# Fitting a minibinder to a DUF6314 domain

A phenylalanine in one of the target's loops was the landmark of this site, with the starting binder's strands and helix gathered around it. The target was a DUF6314 domain-containing protein from an Alphaproteobacteria bacterium, and the binder a 92-residue miniprotein. None of these binders was made or assayed, so structures and outcomes alike were computed.

Target sequence: MMKEYFKVVREASDGARWEGVAELDGGRLVEKGAWVMANGTKTEGTVDMLWGTGDDDGVLKVVTAFGEHEYVLVESEDGWVGQYECGDDMYYVQTENWGGNGWTMQFEVEGPKKDGWQKVHYERQQGQ

Starting binder: GELVILLVKEKVKKGEVKGFEPRPVEYSFEFNGIKYSVEMLAKYEKDPEDDDLYLVINLKIKGENITEEVIKEAKESSKFYLEKNLLFVDVN

Predicted structure:
């Protein structure tokens, strides 16, 4: 079966950084890595998500450890964009070079309780 | 030891129930030379008084000498794993 592998680097506005690897297989994304917090504390962990199509066009369904989520996304020439509300805060997601060898995602939060961003780079690897 | 604390309690919209059983999220970290393991486990609970449904996530910390500083580090690091699991909520 076709498995896709990525080297992942994630940077956050507070200086925290994640480095890891991800495997995508049939919509299941398993990411393992280390998160170095702004204060220097290092964690090691795994994230396991199942991505699929929601009930309507332009809706993605994601099953995570904390539940089932649906997001409305709009495809563009550079990738896709989306937004969702969490309490009084608004989250924005935008991608570039979707499907390419080195594609990126940016997450931004704006609101009274949170304000910040994360940038994620996925570098496609050849399967071994 | 072992310590369990409340990390998240958020009201879920009326009538909506998630389709999958939540799974534990596990990570580890080192603080002052001591390794700690953390488990985050979600569940949905119905409030017996007002019939509202809540998402509750507890943080279970395992390791030697669990101080206030260790708890603070575990809570701070948990924010990352909440976001990576696409949960954008306030922590206590």
């Amino acid at each position: 079966m076709m498995k896709e592998y990525f080297k992942v680097v994630r940077e956050a506005s507070d200086g925290a950084r994640w480095e890891g690897v991800a495997e995508l297989d049939g919509g299941r994304l398993v990411e393992k890595g280390a998160w170095v917090m702004a204060n220097g504390t290092k964690t090691e962990g795994t994230v396991d998500m199942l991505w699929g199509t929601g009930d309507d066009d332009g809706v993605l369904k994601v099953v995570t450890a904390f539940g089932e989520h649906e997001y409305v996304l709009v495809e563009s020439e550079d990738g896709w964009v989306g937004q969702y509300e969490c309490g009084d805060d608004m989250y924005y997601v935008q991608t570039e070079n979707w499907g390419g060898n080195g594609w990126t995602m940016q997450f931004e939060v704006e609101g009274p309780k949170k304000d910040g961003w994360q940038k994620v780079h996925y570098e496609r690897q050849q399967g071994q | 030891g072992e310590l369990v604390i409340l990390l998240v309690k958020e009201k879920v919209k009326k009538g909506e129930v998630k389709g999958f059983e939540p799974r534990p999220v596990e990570y580890s970290f080192e603080f002052n030379g001591i390794k700690y393991s953390v488990e985050m486990l979600a569940k949905y609970e119905k409030d017996p008084e007002d019939d509202d449904l809540y998402l509750v996530i507890n943080l279970k910390i395992k390791g030697e000498n669990i101080t206030e500083e260790v708890i603070k580090e575990a809570k701070e690091s948990s924010k990352f794993y909440l976001e990576k699991n696409l949960l954008f909520v306030d922590v206590n």

That landmark was target Phe66. All mutations were in the binder, and each mutant was built on and compared with the incumbent, the best design up to that point.

## 1. p.Tyr81Phe + p.Phe88Trp

Binder Tyr81, on the helix, lay against target Trp18, Thr43 and Gly45, hydrogen-bonding to the latter two. Phe88, in the following loop, met target Tyr84, Cys86 and Tyr91. The mutant ranked far lower. The pose shifted, Phe81 made no hydrogen bonds, and Trp88 reached target Phe107 and Trp117. Losing the hydroxyl may have loosened the helix.

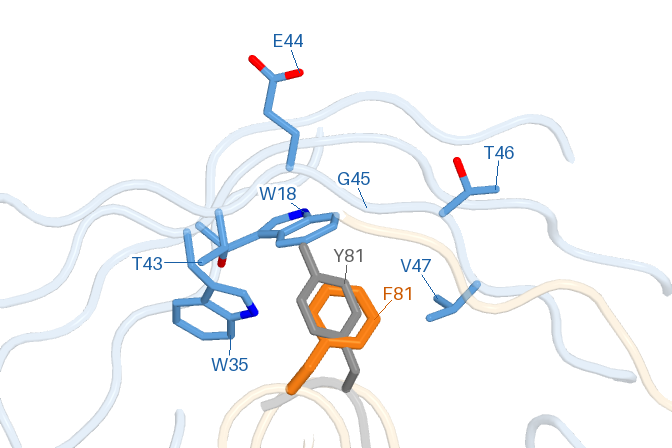
Binder p.Tyr81Phe near target Trp18, Thr43 and Gly45, with the old side chain gray, the new one orange and target residues blue. Dashes in these pictures mark polar contacts in a single prediction; some don't hold up in repeat predictions, and the text doesn't count them.

## 2. p.Phe80Tyr + p.Phe88Trp

The same loop mutation came with a change at helix residue Phe80, which rested on target Trp18 and Trp35. This pair underperformed in silico. Tyr80 hydrogen-bonded to target Asp14 but left both tryptophans, while Trp88 lay among target Tyr71, Tyr84 and Tyr91. The new bond may not have repaid the lost aromatic packing.

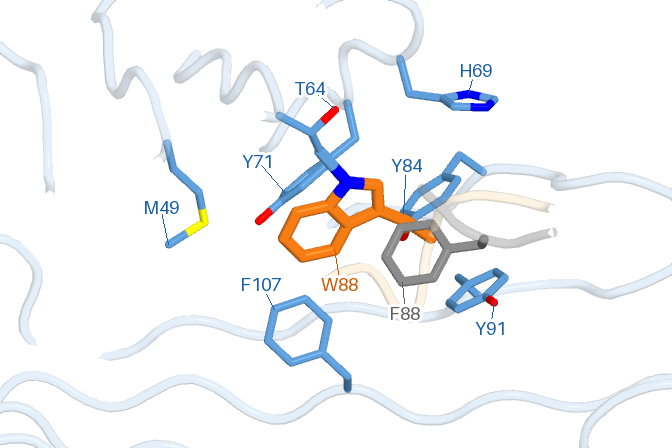
Binder p.Phe88Trp beside target Tyr71, Tyr84 and Tyr91.

## 3. p.Arg23Phe + p.Glu76Val

Binder Arg23, in a loop, formed a salt bridge with target Asp48 and a backbone pairing with Ala65, despite the nearby positive charge of target Arg28. Helix residue Glu76 only grazed target Met37. The predicted loss was large. Phe23 kept none of those bonds and leaned on target Leu50, while Val76 had no lasting partner. The missing salt bridge seemed the likelier cause.

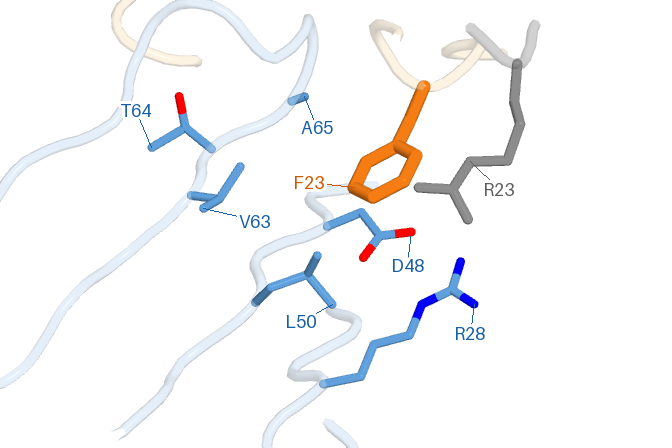
Binder p.Arg23Phe near target Asp48, Leu50 and Ala65.

## 4. p.Arg23Met + p.Phe88Ile

Methionine offered length without charge opposite target Asp48, and isoleucine replaced the ring that met target Tyr84 and Tyr91. Predicted binding was sharply reduced. The complex could not be modelled reliably, so the loss of both a salt bridge and an aromatic contact was only a plausible explanation.

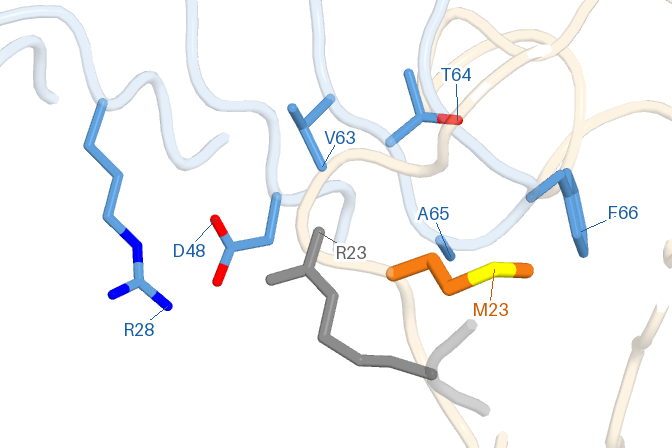
Binder p.Arg23Met, laid onto the earlier pose, near target Arg28 and Asp48.

## 5. p.Phe80Val + p.Asn85Ile

Binder Phe80 covered target Trp18 and Trp35, while Asn85, at the helix end, touched target Phe66 and bonded through its backbone to Thr64. The mutant fell far below the incumbent. Val80 merely brushed target Met37, and Ile85 moved over to the tryptophans and Val47, suggesting that the helix had reseated unfavorably.

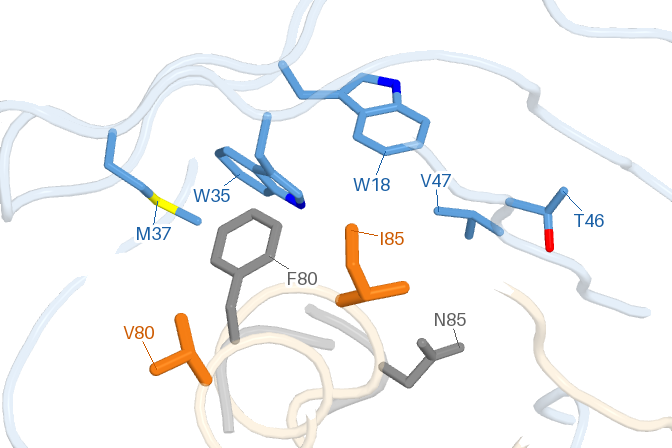
Binder p.Asn85Ile + p.Phe80Val near target Trp18, Trp35 and Val47, with the old binder laid onto the new pose.

## 6. p.Lys84Ser + p.Phe88Trp

Helix residue Lys84 bridged to target Glu31 and touched Trp18 and Val47, but also crowded the like-charged target Arg10. Binder Phe88 still faced target Tyr84, Cys86 and Tyr91. The pair ranked higher and became the incumbent. Ser84 made only light contact, and Trp88 settled among target Tyr91, Phe107, Val109, Lys114 and Trp117. Since Trp88 had also appeared in two losses, its fit probably depended on context, here perhaps relief from lysine's bulk and charge.

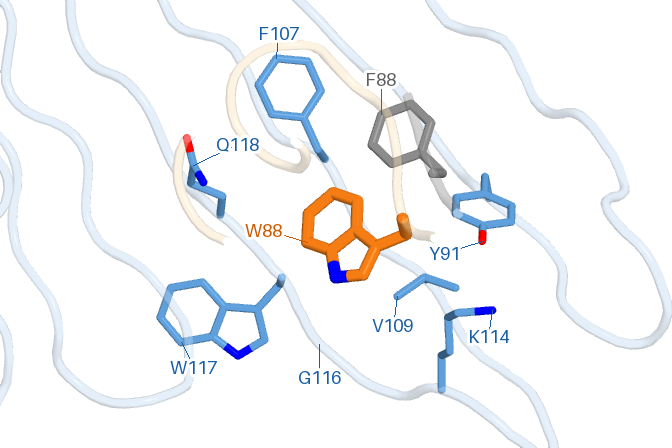
Binder p.Phe88Trp among target Tyr91, Phe107, Val109 and Trp117.

## 7. p.Lys13Arg + p.Arg23Glu

Loop residue Lys13, which skimmed target Glu85, kept its charge, whereas Arg23, paired with target Asp48, had its charge reversed. The result was a large predicted loss. Arg13 stayed peripheral, and Glu23 retained only faint contact. Repulsion from target Asp48 probably outweighed any attraction to Arg28.

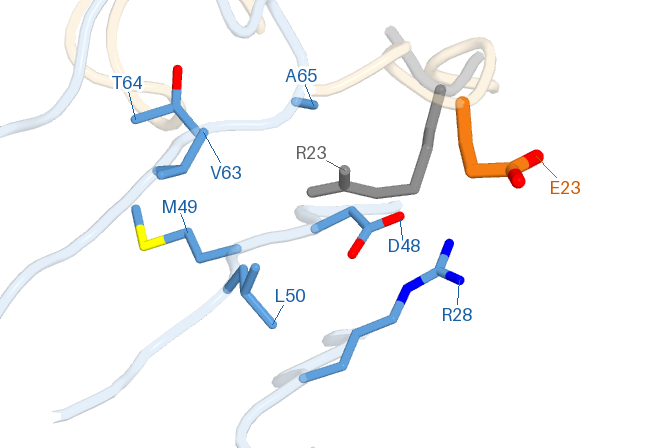
Binder p.Arg23Glu near target Arg28, Asp48 and Ala65.

## 8. p.Phe20Tyr + p.Tyr81Lys

Binder Phe20, in a loop, touched target Val63 and Glu70, and Tyr81 spanned target Trp18, Trp35, Thr43 and Gly45. This mutant underperformed severely in silico and gave no trustworthy pose. A flexible, charged lysine was presumably a poor substitute for a flat ring, although the hydroxyl added at position 20 could also have contributed.

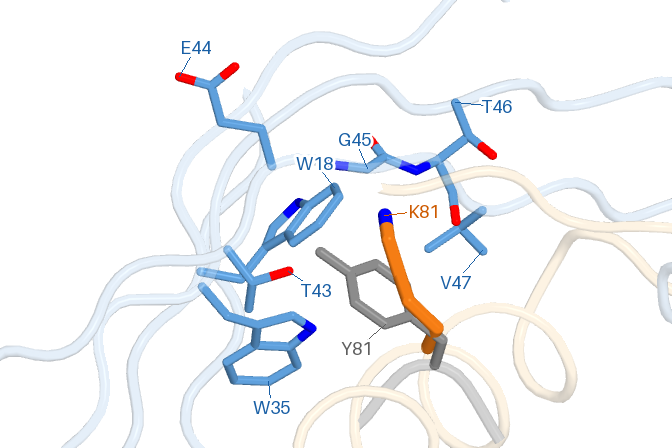
Binder p.Tyr81Lys, laid onto the earlier pose, near target Trp18, Trp35 and Thr43.

## 9. p.Lys18Glu + p.Ser84Gln

Loop residue Lys18 lay against target Glu70, and Ser84 sat loosely near target Arg10, Trp35 and Val47. Predicted binding was essentially unchanged, and the incumbent stayed. Glu18 lost contact, while Gln84 filled more space and hydrogen-bonded to target Trp35. Either position 84 tolerated a larger neutral residue at little benefit, or the two effects cancelled.

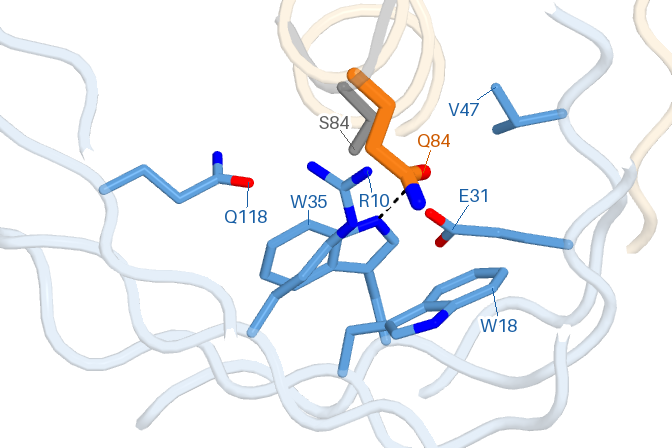
Binder p.Ser84Gln beside target Arg10, Trp18 and Trp35.

## 10. p.Glu73Thr + p.Ser77Phe

On the binder helix, Glu73 now only grazed target Thr41, and Ser77 touched target Thr43. The mutant outperformed the incumbent in silico and replaced it. Thr73 had no regular partner, but Phe77 spread across target Met37, Lys42 and Thr43. Covering more of that strand surface was the likely benefit, though neither mutation was tried alone.

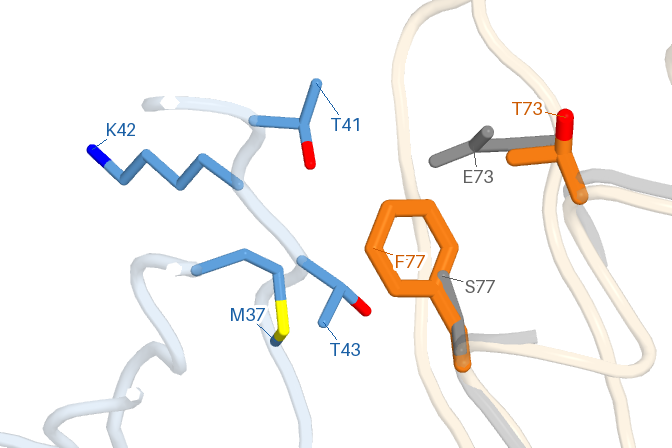
Binder p.Ser77Phe + p.Glu73Thr beside target Met37, Thr41, Lys42 and Thr43.

## 11. p.Ala42Val + p.Leu87Val

Binder Ala42, on a strand, and Leu87, in a loop, both bordered target Phe66. The mutant ranked about level and was not kept. Both valines still touched the ring, suggesting that its hydrophobic surroundings could absorb modest changes in size.

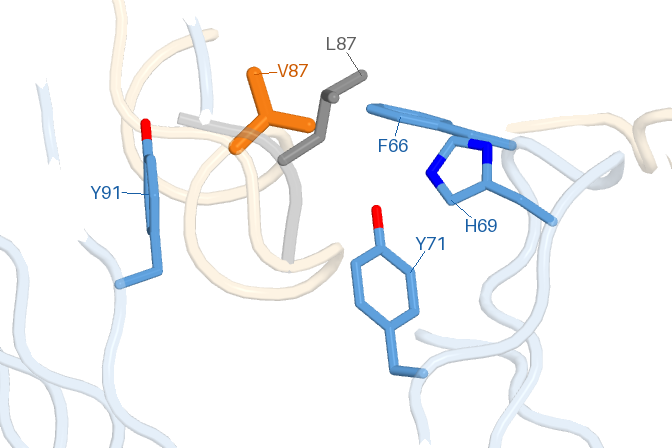
Binder p.Leu87Val beside target Phe66 and Tyr71.

## 12. p.Val12Arg + p.Val89Gln

Of these two binder loop residues, Val12 had no persistent contact, and Val89 bonded through its backbone to target Lys114. There was no clear predicted gain or loss, so the incumbent remained. Arg12 formed a salt bridge with target Glu68, and Gln89 came away from the target. A bridge at the rim, where water competes, may have been worth little.

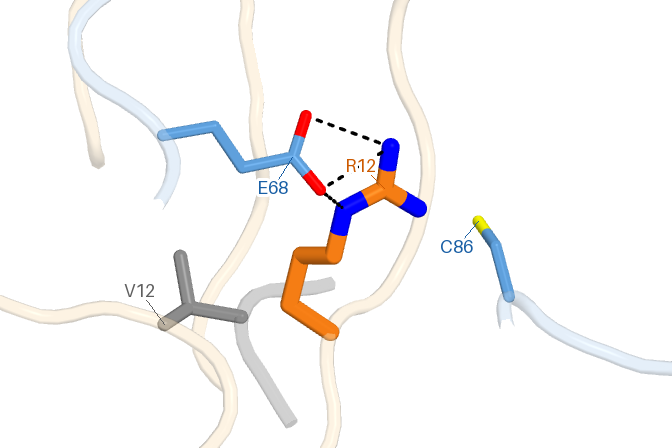
Binder p.Val12Arg near target Glu68 and Cys86.

## 13. p.Phe80Tyr + p.Glu83Arg

Binder Phe80 by now lay against target Asp14, Ala16, Trp35 and Met37, and helix residue Glu83 just reached target Gln118. Predicted binding improved, making this the incumbent. Tyr80 kept that packing and added a hydrogen bond to target Asp14, while Arg83 made only glancing contacts. Binder Ser84 also gained a bond to target Gln118. Unlike in mutant 2, the hydroxyl cost no packing, which may explain the difference, but a contribution from Arg83 could not be excluded.

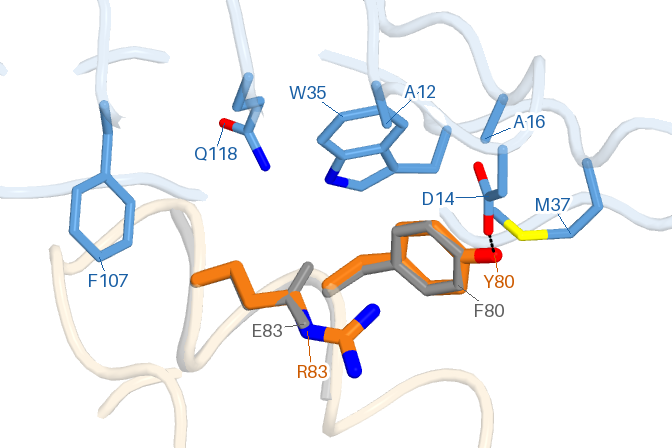
Binder p.Phe80Tyr + p.Glu83Arg near target Asp14, Trp35, Met37 and Gln118.

## 14. p.Tyr80Lys + p.Tyr81Ser

These adjacent binder tyrosines shared target Trp35 and hydrogen-bonded to target Asp14 and Thr43, respectively. Replacing both brought a steep predicted loss. No dependable pose emerged, probably because polar side chains alone could not replace the broad surface of two rings.

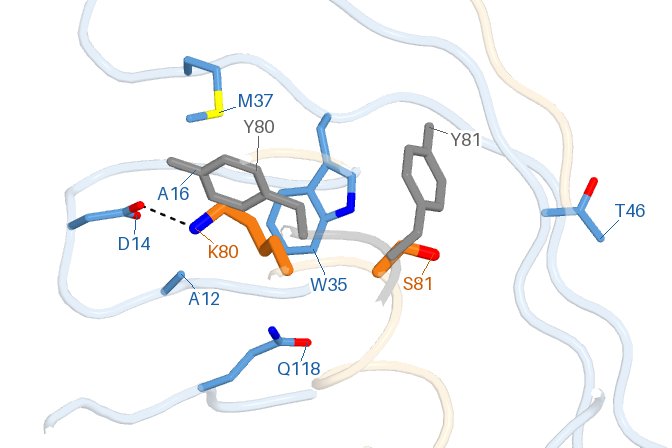
Binder p.Tyr80Lys + p.Tyr81Ser with target Asp14, Trp35 and Met37.

## 15. p.Tyr81Leu + p.Val89Leu

Leucines replaced binder Tyr81, seated against target Trp18, Trp35, Thr43 and Gly45, and Val89, now at the fringe of target Lys114. The mutant ranked much lower. Leu81 made only slight contact and no hydrogen bonds, and Leu89 remained marginal. Hydrophobicity alone apparently could not supply tyrosine's shape and hydroxyl.

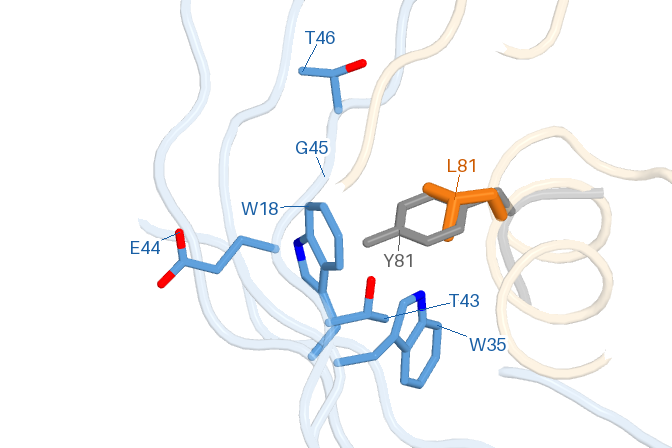
Binder p.Tyr81Leu near target Trp35, Thr43 and Gly45.

## 16. p.Val12Lys + p.Asn85Ile

Binder Val12 brushed target Glu68, while Asn85 touched target Phe66 and hydrogen-bonded to Thr64 and the Ala65 backbone. Predicted binding was reduced. Lys12 found no stable partner, and Ile85 stayed against target Thr64 and Phe66 without the hydrogen bonds. Binder Arg23 also loosened from target Asp48, so the asparagine may have helped organize neighboring contacts.

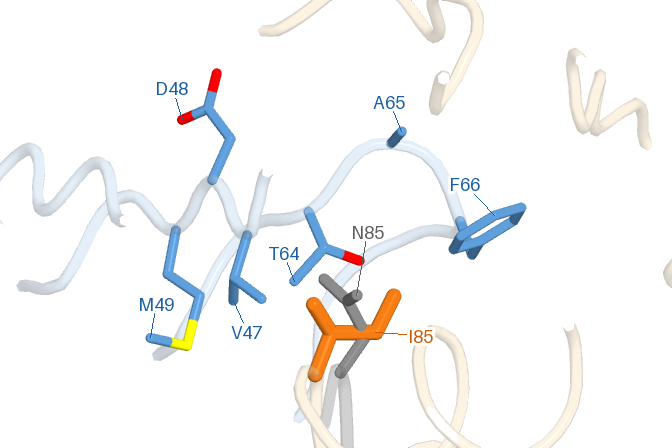
Binder p.Asn85Ile beside target Thr64, Ala65 and Phe66.

## 17. p.Ile57Val + p.Tyr80Gln

Strand residue Ile57 flanked target Phe66, and binder Tyr80 covered target Ala16, Trp35 and Met37 while bonding to Asp14. The pair ranked lower. Val57 still reached the ring, and Gln80 kept much of the packing, bonding to target Asp14 and Gln118. These contacts did not readily explain the loss, though both smaller side chains may have fitted less snugly.

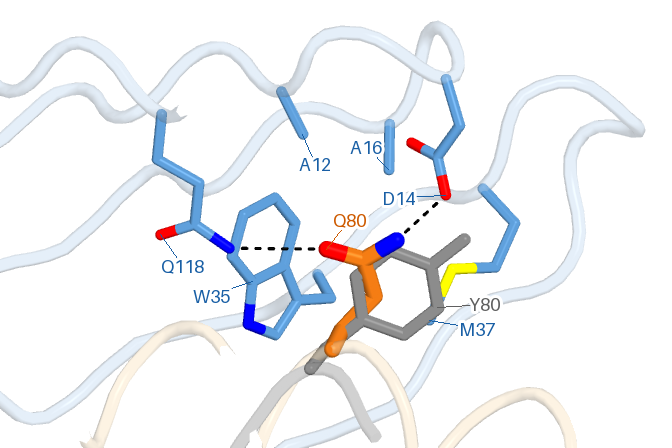
Binder p.Tyr80Gln near target Asp14, Trp35 and Gln118.

## 18. p.Tyr81Gln + p.Asn85Lys

Binder Tyr81 lay by the target tryptophans and Thr43, with Asn85 a helical turn away at target Thr64, Ala65 and Phe66. The mutant underperformed by a wide margin in silico. Gln81 preserved the bond to target Thr43 but not the packing, and Lys85 bonded to the target Thr46 backbone instead. A hydrogen bond without the ring seemed insufficient at position 81.

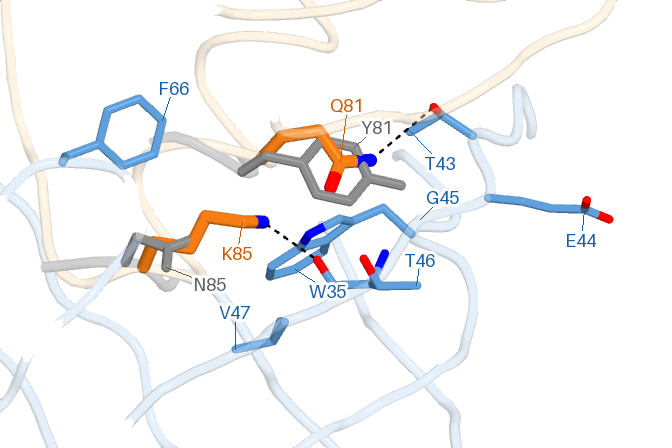
Binder p.Tyr81Gln + p.Asn85Lys near target Thr43, Thr46 and Phe66.

## 19. p.Tyr81Leu + p.Leu86Gly

Leucine again replaced the tyrosine facing target Trp18 and Trp35, while glycine replaced loop residue Leu86, nestled among target Met49, Thr64, Tyr71, Met105 and Phe107. A large predicted loss followed. Leu81 rested only on target Gly45, and Gly86 kept just its backbone bond to target Tyr71. Emptying that pocket was probably costly, but Leu81 had already accompanied a large loss without it.

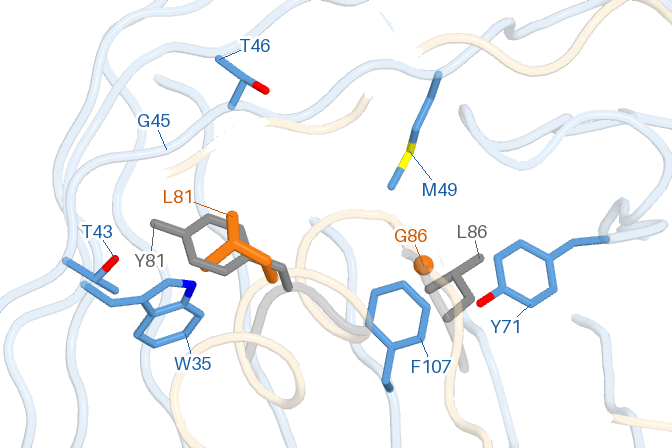
Binder p.Leu86Gly + p.Tyr81Leu near target Gly45, Met49, Tyr71 and Phe107.

## The resulting design

Mutant 13 was the best overall, ranking far above the start with a confidently predicted interface. It carried p.Glu73Thr + p.Ser77Phe + p.Phe80Tyr + p.Glu83Arg + p.Lys84Ser + p.Phe88Trp.

Final binder: GELVILLVKEKVKKGEVKGFEPRPVEYSFEFNGIKYSVEMLAKYEKDPEDDDLYLVINLKIKGENITEEVIKTAKEFSKYYLRSNLLWVDVN

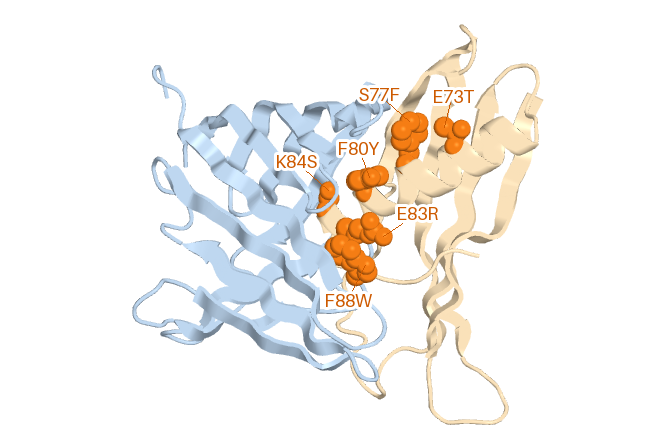
The whole final complex, with the target pale blue, the binder pale orange and side chains that differ from the start as orange spheres.

## What this target wants

The predictions favored an aromatic helix face on the binder: Phe77 over target Met37 and Thr43, Tyr80 reaching target Asp14, and Tyr81 against target Trp18 and Trp35, hydrogen-bonded to Thr43 and Gly45. Beyond it, they favored a neutral polar residue at binder position 84, Asn85 bonding to the target Ala65 backbone, Leu86 in the pocket by target Met49, and Trp88 among target Tyr91, Phe107 and Trp117. Binder Arg23 paired with target Asp48, while hydrophobic residues, including binder Val25, Met40, Ala42, Ile57 and Leu82, enclosed target Phe66.

The changes to avoid were replacing binder Arg23, Tyr81 or Asn85, or removing the ring at position 80. Every such mutant ranked lower, although each carried a second mutation. An extra salt bridge at the rim brought no clear predicted gain; the models favored rings that covered the target's strands, with hydrogen bonds added where they cost no packing.